The target is a NUDIX hydrolase from Variovorax.

Target sequence: MSISDDTWPFSDAPNVACFTVRSIMNEAAPILLVFHDEDDGAWQMLPGGGADASEAMIVGLKQLVQLDETLVELANLPLGWFARREDKNSPWISRPRAEFPAD

Starting nanobody sequence: EVQLVESGGGLVKPGGSLRLSCAASGFTFSSFIMAWFRQAPGKEREFVSAIVPGGDTQYADSVKGRFTISRDNAKNSLYLQMNSLRAEDTAVYYCAAKQLFPVPGPNWYWGQGTLVTVSS

Predicted complex (target, then binder):
């Protein structure tokens, strides 16, 4: 499934940088944790558990939306917020970044 | 503390080349996203290029094909090879670092910058 430029719901350009991992892009791991960073406007799309730094990838936002159209539900996620869900069929729950557990 | 120290800036003629270096300390270099940004006088800081720990790269459209980012994790160093330089590349270039794992950091750490001037 694809989103055309005519229906692009994000205020971000389709090619804005997203940091993600190989397991999402290549191995169908679900996207369960999303950050919309205030500092640079970039997105981080993660499987929810820990990931090895060697898995890191940079892709455009449109590539990820084409992979998982449920990301359009986060088109209005504010800068400095994150969203998470329990599994691919669960609703997104969004919070300010400050509420993300510190490690 | 995180420290990023850029070097290699200078004056160069159009069509010329420069290689920028960034020495990093105070963090586990091999687990951070590294990037170059630049800021021309009177303009907002803009993204130039990034490289993730595994080596995947991204470039701003304005520099693709002319600039090459690289990293040497053993030396805690980031590089930017700039070829075919143009007047519009004139800017202060900043090394930047961001934690992605285990939890993404909210902000870039910034170096002090190194000036690149491209002029006849």
């Amino acid at each position: 499934m694809s989103i055309s430029d005519d229906t692009w719901p994000f205020s971000d350009a389709p090619n804005v940088a997203c940091f993600t991992v190989r397991s999402i892009m290549n191995e169908a791991a679900p996207i369960l944790l999303v950050f919309h960073d205030e500092d640079d406007g970039a997105w981080q799309m993660l499987p929810g558990g820990g990931a090895d730094a060697s898995e890191a990838m940079i892709v455009g936002l449109k590539q990820l939306v084409q992979l998982d159209e449920t990301l359009v539900e986060l088109a209005n996620l504010p800068l400095g917020w994150f969203a998470r869900r329990e599994d691919k069929n669960s609703p997104w729950i969004s919070r300010p970044r400050a509420e993300f557990p510190a490690d | 503390e995180v420290q990023l120290v850029e070097s290699g800036g200078g004056l160069v003629k159009p069509g010329g080349s420069l290689r920028l270096s960034c020495a990093a300390s105070g963090f586990t270099f091999s687990s951070f996203i590294m990037a170059w940004f630049r800021q021309a006088p009177g303009k907002e800081r803009e993204f130039v290029s990034a490289i993730v720990p595994g080596g995947d790269t991204q470039y701003a459209d304005s520099v693709k094909g002319r600039f090459t980012i690289s990293r040497d994790n053993a030396k805690n160093s980031l590089y930017l090879q700039m070829n075919s330089l143009r007047a519009e590349d004139t800017a202060v270039y900043y090394c930047a670092a961001k934690q992605l794992f285990p939890v993404p950091g909210p902000n870039w750490y910034w170096g002090q910058g190194t000036l690149v001037t491209v002029s006849s």

All structures and outcomes here are computed predictions, not measurements, and real binding may differ.

What would you expect if G54→S were applied to the starting binder?

Result: Expect roughly unchanged binding. In CDR2, glycine only brushes target A53 and S54, while serine forms a hydrogen bond to the backbone of target A56. The bond brings no evident gain, so the starting design is kept.

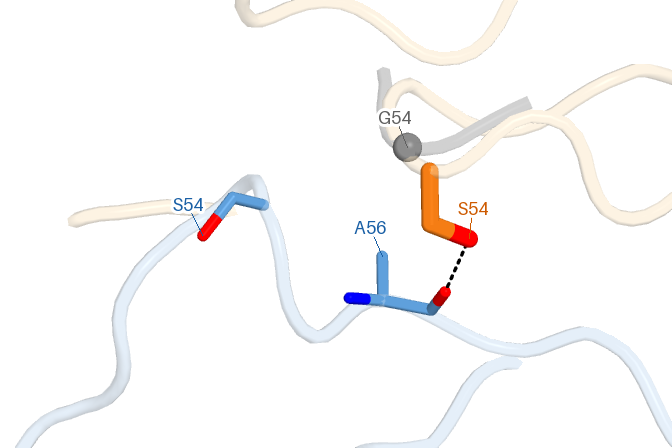
G54→S beside target S54 and A56, with the old side chain gray, the new one orange and target residues blue. The close-ups each come from a single predicted structure, whose polar contacts are dashed; the discussion ignores those that don't recur across predictions.

True or false: the S31→R mutant would outperform the best design so far.

Result: False, the two are predicted to tie. Serine and arginine alike only graze target A53 from CDR1, so the added charge finds no partner. Binder W108 also stops resting against target D40. The replacement is dropped.

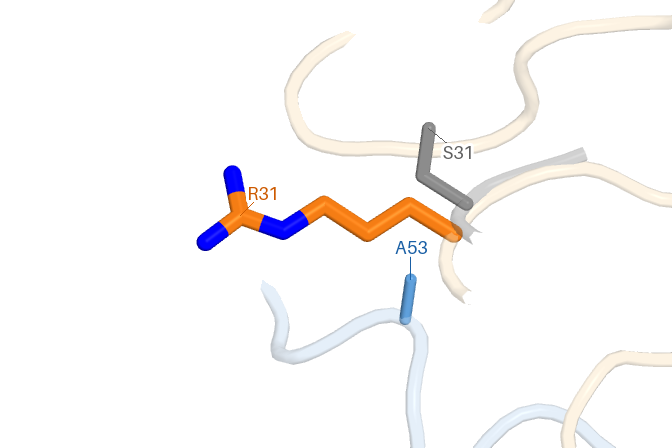
S31→R beside target A53.

For the mutant with P53→M and L100→V, which way does binding move, if at all?

Result: Downward, as predicted binding deteriorates. Originally, P53 in CDR2 sits against target A53, and L100 in CDR3 against target F19 and Q44. The mutant cannot be placed reliably on the target, so its contacts are unknown and neither replacement can be blamed alone. Both are dropped.

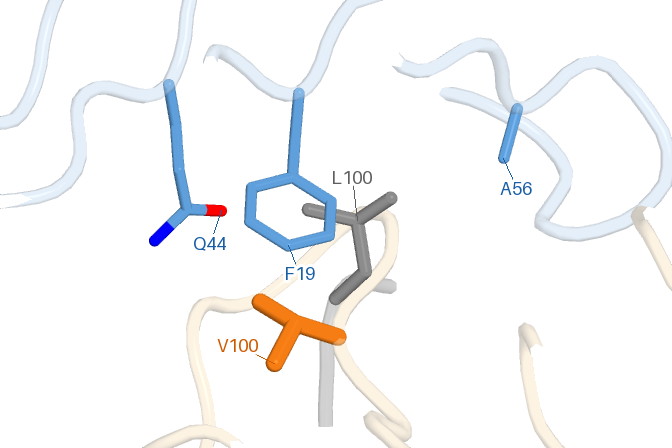
L100→V with target F19, Q44 and A56.

Rank F101→W plus P106→S against the best design so far: which binds more strongly?

Result: Neither, as they look equivalent in the prediction. In CDR3, tryptophan keeps phenylalanine's contacts with target V21, A51, A53 and A56, trades D52 for L46, and hydrogen-bonds to the A51 backbone. Serine largely gives up proline's contact with target R97, and binder P104 loses its backbone hydrogen bond to that arginine. Gains and losses may cancel, and neither replacement is kept.

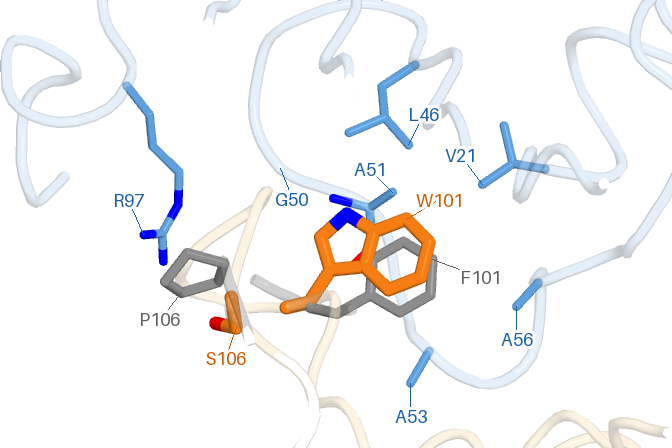
F101→W and P106→S with target V21, L46, A51, A53, A56 and R97.

Would you expect P102→K with G105→Y to loosen the binder's hold?

Result: No, the modelled hold is about the same. In CDR3, P102 skims target D103, whereas lysine finds no lasting partner. Tyrosine turns a marginal position into one that lies against target F35 and makes a backbone hydrogen bond to target R97. However, the binder shifts, and its P104 loses those same contacts along with target L46. The contacts seem mostly to change hands, and the pair is dropped.

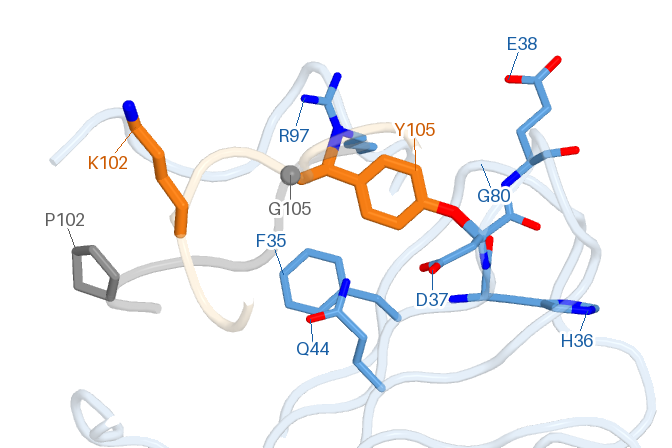
G105→Y and P102→K with target F35, D37, Q44 and R97.

What does G105→R mean for target engagement?

Result: Probably no change in predicted engagement. Glycine lightly touches target D37, Q44 and R97, and arginine only skirts the last two. It forms no salt bridge despite the acidic residues nearby, and glycine stays.

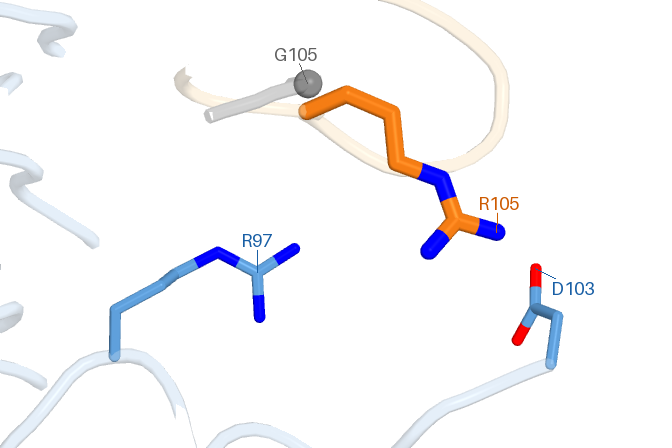
G105→R with target R97 and D103.

What would you expect from F101→K?

Result: Expect about the same binding. Phenylalanine lies against target V21, A51, D52, A53 and A56, a largely nonpolar patch where lysine does not settle. The binder shifts: its K98 loses a salt bridge to target D37, and its P104 leaves target F35 and L46. Possibly in compensation, binder L100 reaches target A56, and binder P102 meets target F35 and F100. The replacement is not kept.

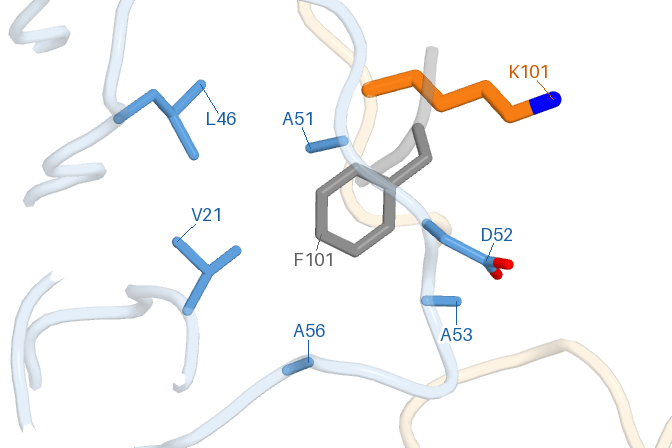
F101→K with target V21, L46, A51, D52, A53 and A56.

True or false: T57→W would beat the best design so far.

Result: False, a tie is predicted. Threonine and tryptophan both make only glancing contact with target I58, suggesting that this CDR2 side chain contributes little. Threonine stays.

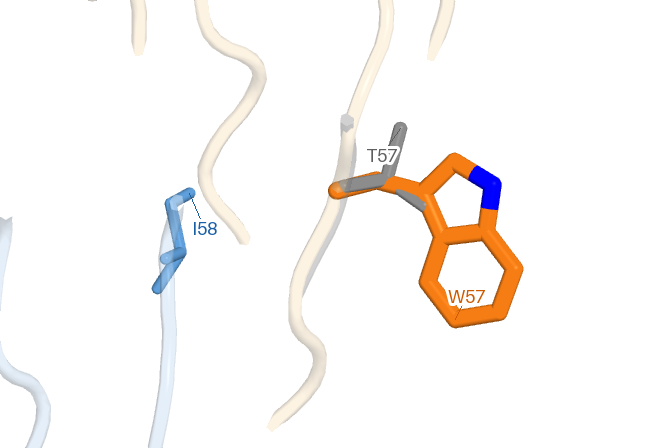
T57→W beside target I58.

In which direction, if any, do I51→V and T57→I together move binding?

Result: In neither, as computed binding is about level. Both original CDR2 residues lie at the fringe of target I58, and neither new one holds a contact. There was apparently little to lose, and the starting design remains the best so far.

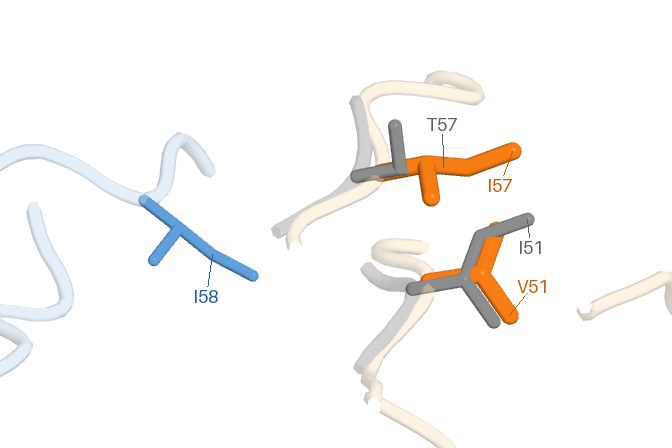
I51→V and T57→I beside target I58.

Which binds more strongly, the W108→T mutant or the best design so far?

Result: The mutant is predicted to be far stronger. In CDR3, tryptophan leans on target D40, hydrogen-bonds to it and makes a backbone hydrogen bond to target D39. Threonine keeps only the bond to D40, but the binder settles differently. Its K98 gains target F19, while its F101 leaves target V21, A51 and D52, meets target F100 and forms a backbone hydrogen bond to target Q44. Removing the bulky ring may allow a better overall fit. T108 is carried forward.

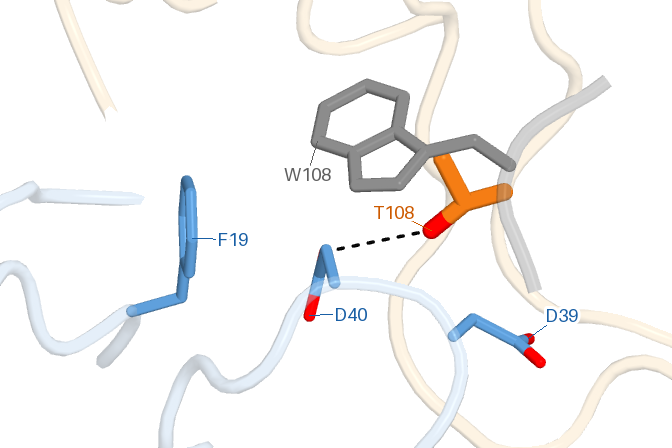
W108→T with target F19, D39 and D40.

Would S31→W loosen this binder's hold?

Result: Yes, it is predicted to loosen. Like serine, tryptophan scarcely reaches target A53, and binder F101 even gains contact with target L46. The contacts do not explain the decline. Serine stays.

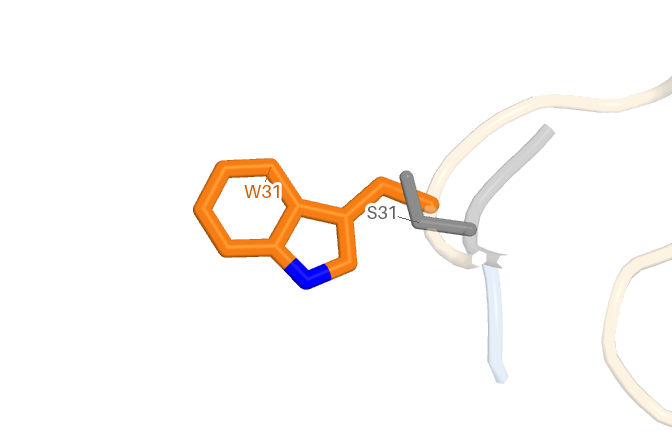
S31→W, with no target residue close enough to be drawn.

What is the consequence of Q58→G for target engagement?

Result: Stronger engagement is predicted. Glutamine in CDR2 rests on target I58, which glycine hardly touches. Binder D56 regains a hydrogen bond to the backbone of that isoleucine, while binder I33 loses target A56. Removing the side chain may give the loop room to make this bond. G58 is carried forward with T108.

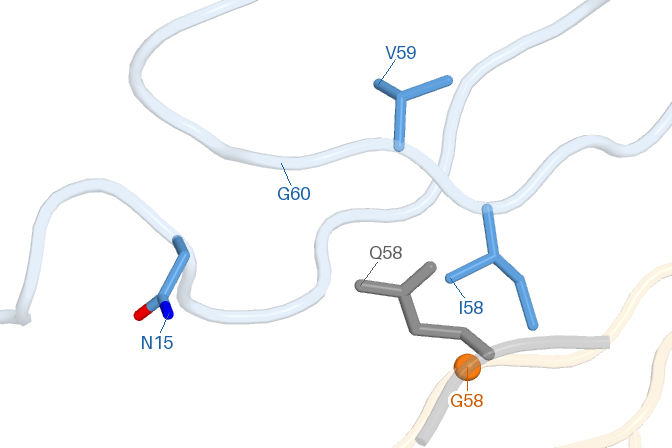
Q58→G with target N15, I58, V59 and G60.

What would you expect if I33→P were applied?

Result: Expect weaker binding. Isoleucine in CDR1 presses against target F19, whereas proline only brushes target F19 and A53. Binder A50 also loses F19, though binder V52 gains it. Isoleucine probably covers the aromatic ring better, and proline may strain the backbone. I33 stays.

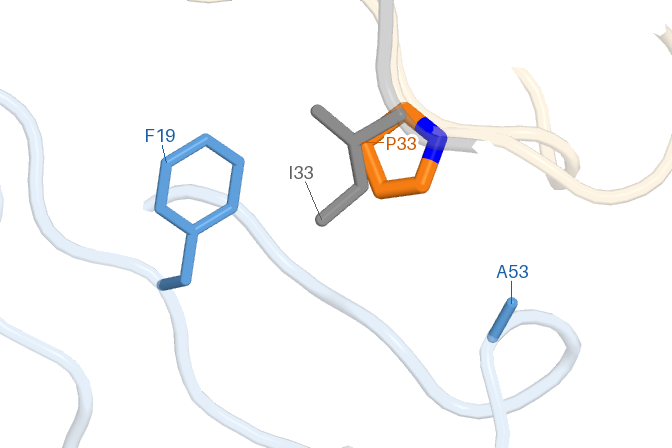
I33→P with target F19 and A53.

True or false: L100→F with F101→G would outperform the best design so far.

Result: True, according to the prediction. Beforehand, leucine contacts target F19 and Q44, and binder F101 contacts target L33, F35, L46, G49 and G50. The new ring at position 100 spreads across target F19, V21, L46, A51, D52, A53 and A56, while glycine bonds to target Q44 through its backbone. Binder V52, K98 and P102 gain target F19, Q44 and L33 respectively, though binder T108 loses its hydrogen bond to target D40. Moving the ring plausibly fills the nonpolar patch better, but neither replacement is tested alone. Both are carried forward.

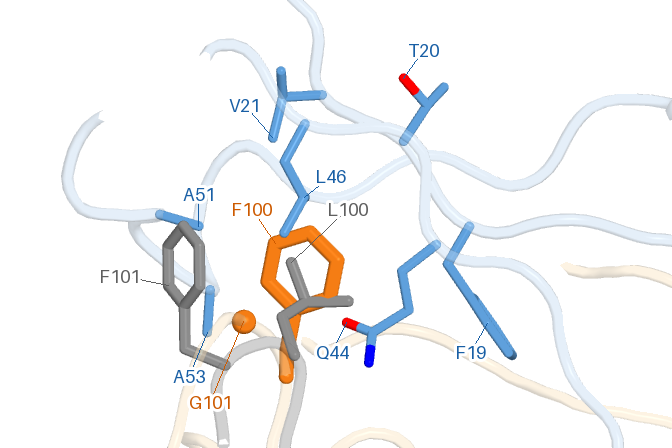
L100→F and F101→G with target F19, V21, Q44, L46, A51 and A53.

For S31→V with V52→Y, what is the direction of any change in binding?

Result: Steeply downward in the prediction. Binder S31 is marginal to target A53, but V52 in CDR2 nestles among target F19, A56 and I58. Tyrosine may be too large for that space, although the mutant yields no dependable arrangement to inspect and the two effects cannot be separated. Both replacements are dropped.

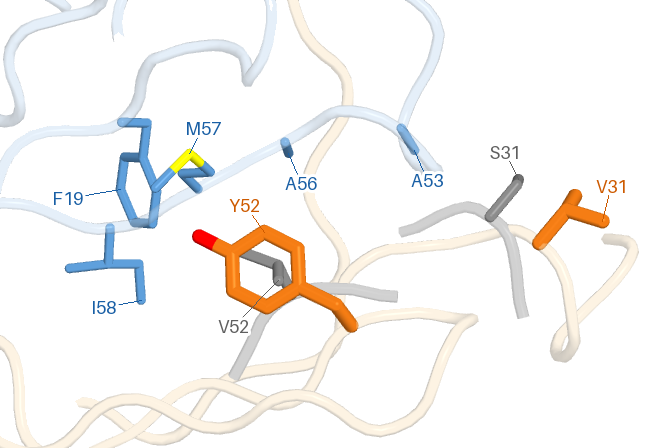
V52→Y and S31→V with target F19, A53, A56, M57 and I58.

Rank K98→D against the best design so far: which binds more strongly?

Result: The best design so far, by a wide predicted margin. Lysine in CDR3 forms salt bridges with target D37 and D40 and lies along target F19 and Q44. Aspartate maintains no contact, probably because it is short and repelled by the acidic pair. Binder F100 also loses target A51 and D52, and binder P102 loses target L33. K98 stays.

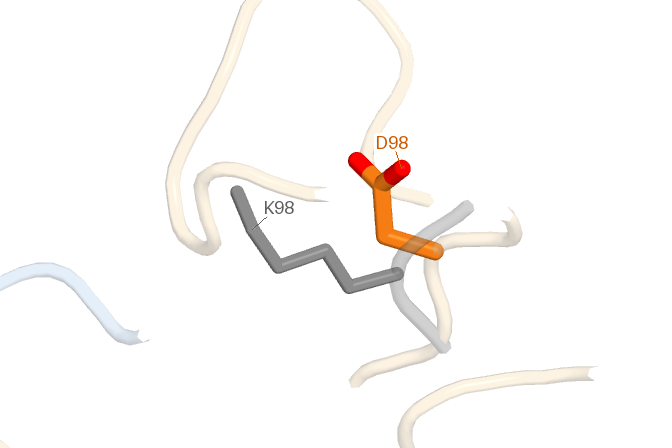
K98→D, with the old binder laid onto the new pose and no target residue close enough to be drawn.

Would you expect S31→I with F100→N to loosen the binder's hold?

Result: Yes, the modelled hold loosens greatly. Position 31 still only grazes target A53, while asparagine merely skims the patch that phenylalanine covered, including target F19, L46, A51 and A56. Binder V52 loses target F19, binder P102 loses target L33, and binder T108 trades close contact with target D39 for a hydrogen bond to D40. Losing the ring is the likelier cause, though isoleucine may contribute. Neither replacement is kept.

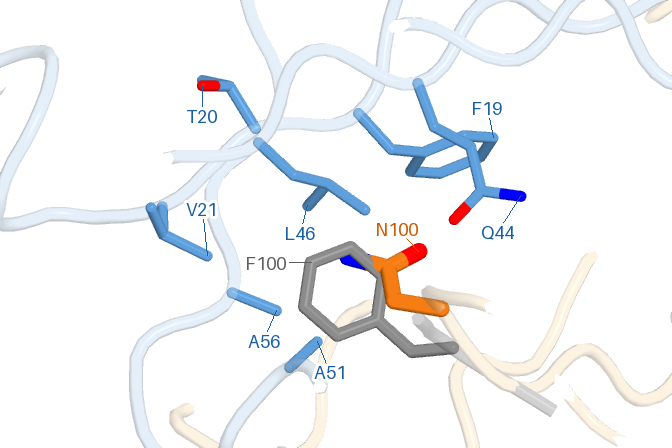
F100→N with target F19, T20, V21, Q44, L46, A51 and A56.

What do V52→A and P53→K together mean for target engagement?

Result: Much weaker engagement is predicted. Alanine keeps target A56 but loses valine's contacts with target F19 and I58. Lysine retains proline's contact with target A53 and adds target S54. Elsewhere, binder A50 and D56 gain target I58 and M57 respectively, binder P102 loses target L33, and binder T108 again trades contact with target D39 for a bond to D40. Poorer nonpolar coverage, the loss of proline's rigidity or both could be responsible. The pair is dropped.

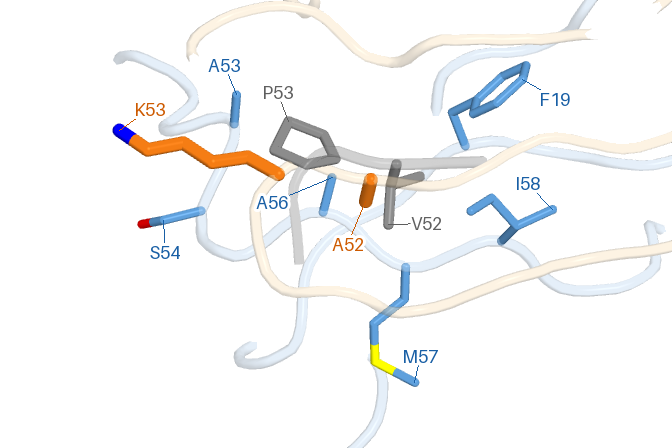
V52→A and P53→K with target F19, A53, S54, A56, M57 and I58.

The best design overall carries Q58→G, L100→F, F101→G and W108→T. Its interface is modelled with confidence, and it is predicted to bind far better than the start.

Final sequence: EVQLVESGGGLVKPGGSLRLSCAASGFTFSSFIMAWFRQAPGKEREFVSAIVPGGDTGYADSVKGRFTISRDNAKNSLYLQMNSLRAEDTAVYYCAAKQFGPVPGPNTYWGQGTLVTVSS

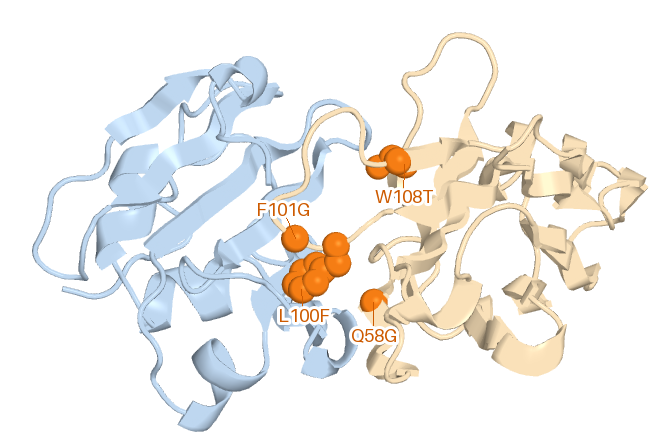
The whole final complex, with the target pale blue, the binder pale orange and the side chains that differ from the start as orange spheres.

What does this target want from a binder?

The predictions favor a long, positive side chain at binder position 98, facing target D37 and D40, together with nonpolar cover for target F19 and its surroundings. Binder I33, A50 and V52 gather around that ring, and an aromatic residue at binder position 100, paired with glycine at 101, extends the cover to target V21, L46 and A56. Binder P53 meets target A53, and binder P102 meets target L33, F35 and F100. Smaller residues are favored at binder positions 58 and 108, where glycine accompanies the hydrogen bond from binder D56 to the target backbone and threonine sits beside target D39.

The predictions argue against a negative charge at binder position 98, proline at 33 and tryptophan at 31. Judging from paired replacements only, they also disfavor a smaller residue at 100, a much larger or smaller one at 52, and the loss of proline at 53. Extra bulk at binder positions 57 and 105 brings no predicted gain in the starting design, and a new contact is best weighed against what the rest of the interface gives up.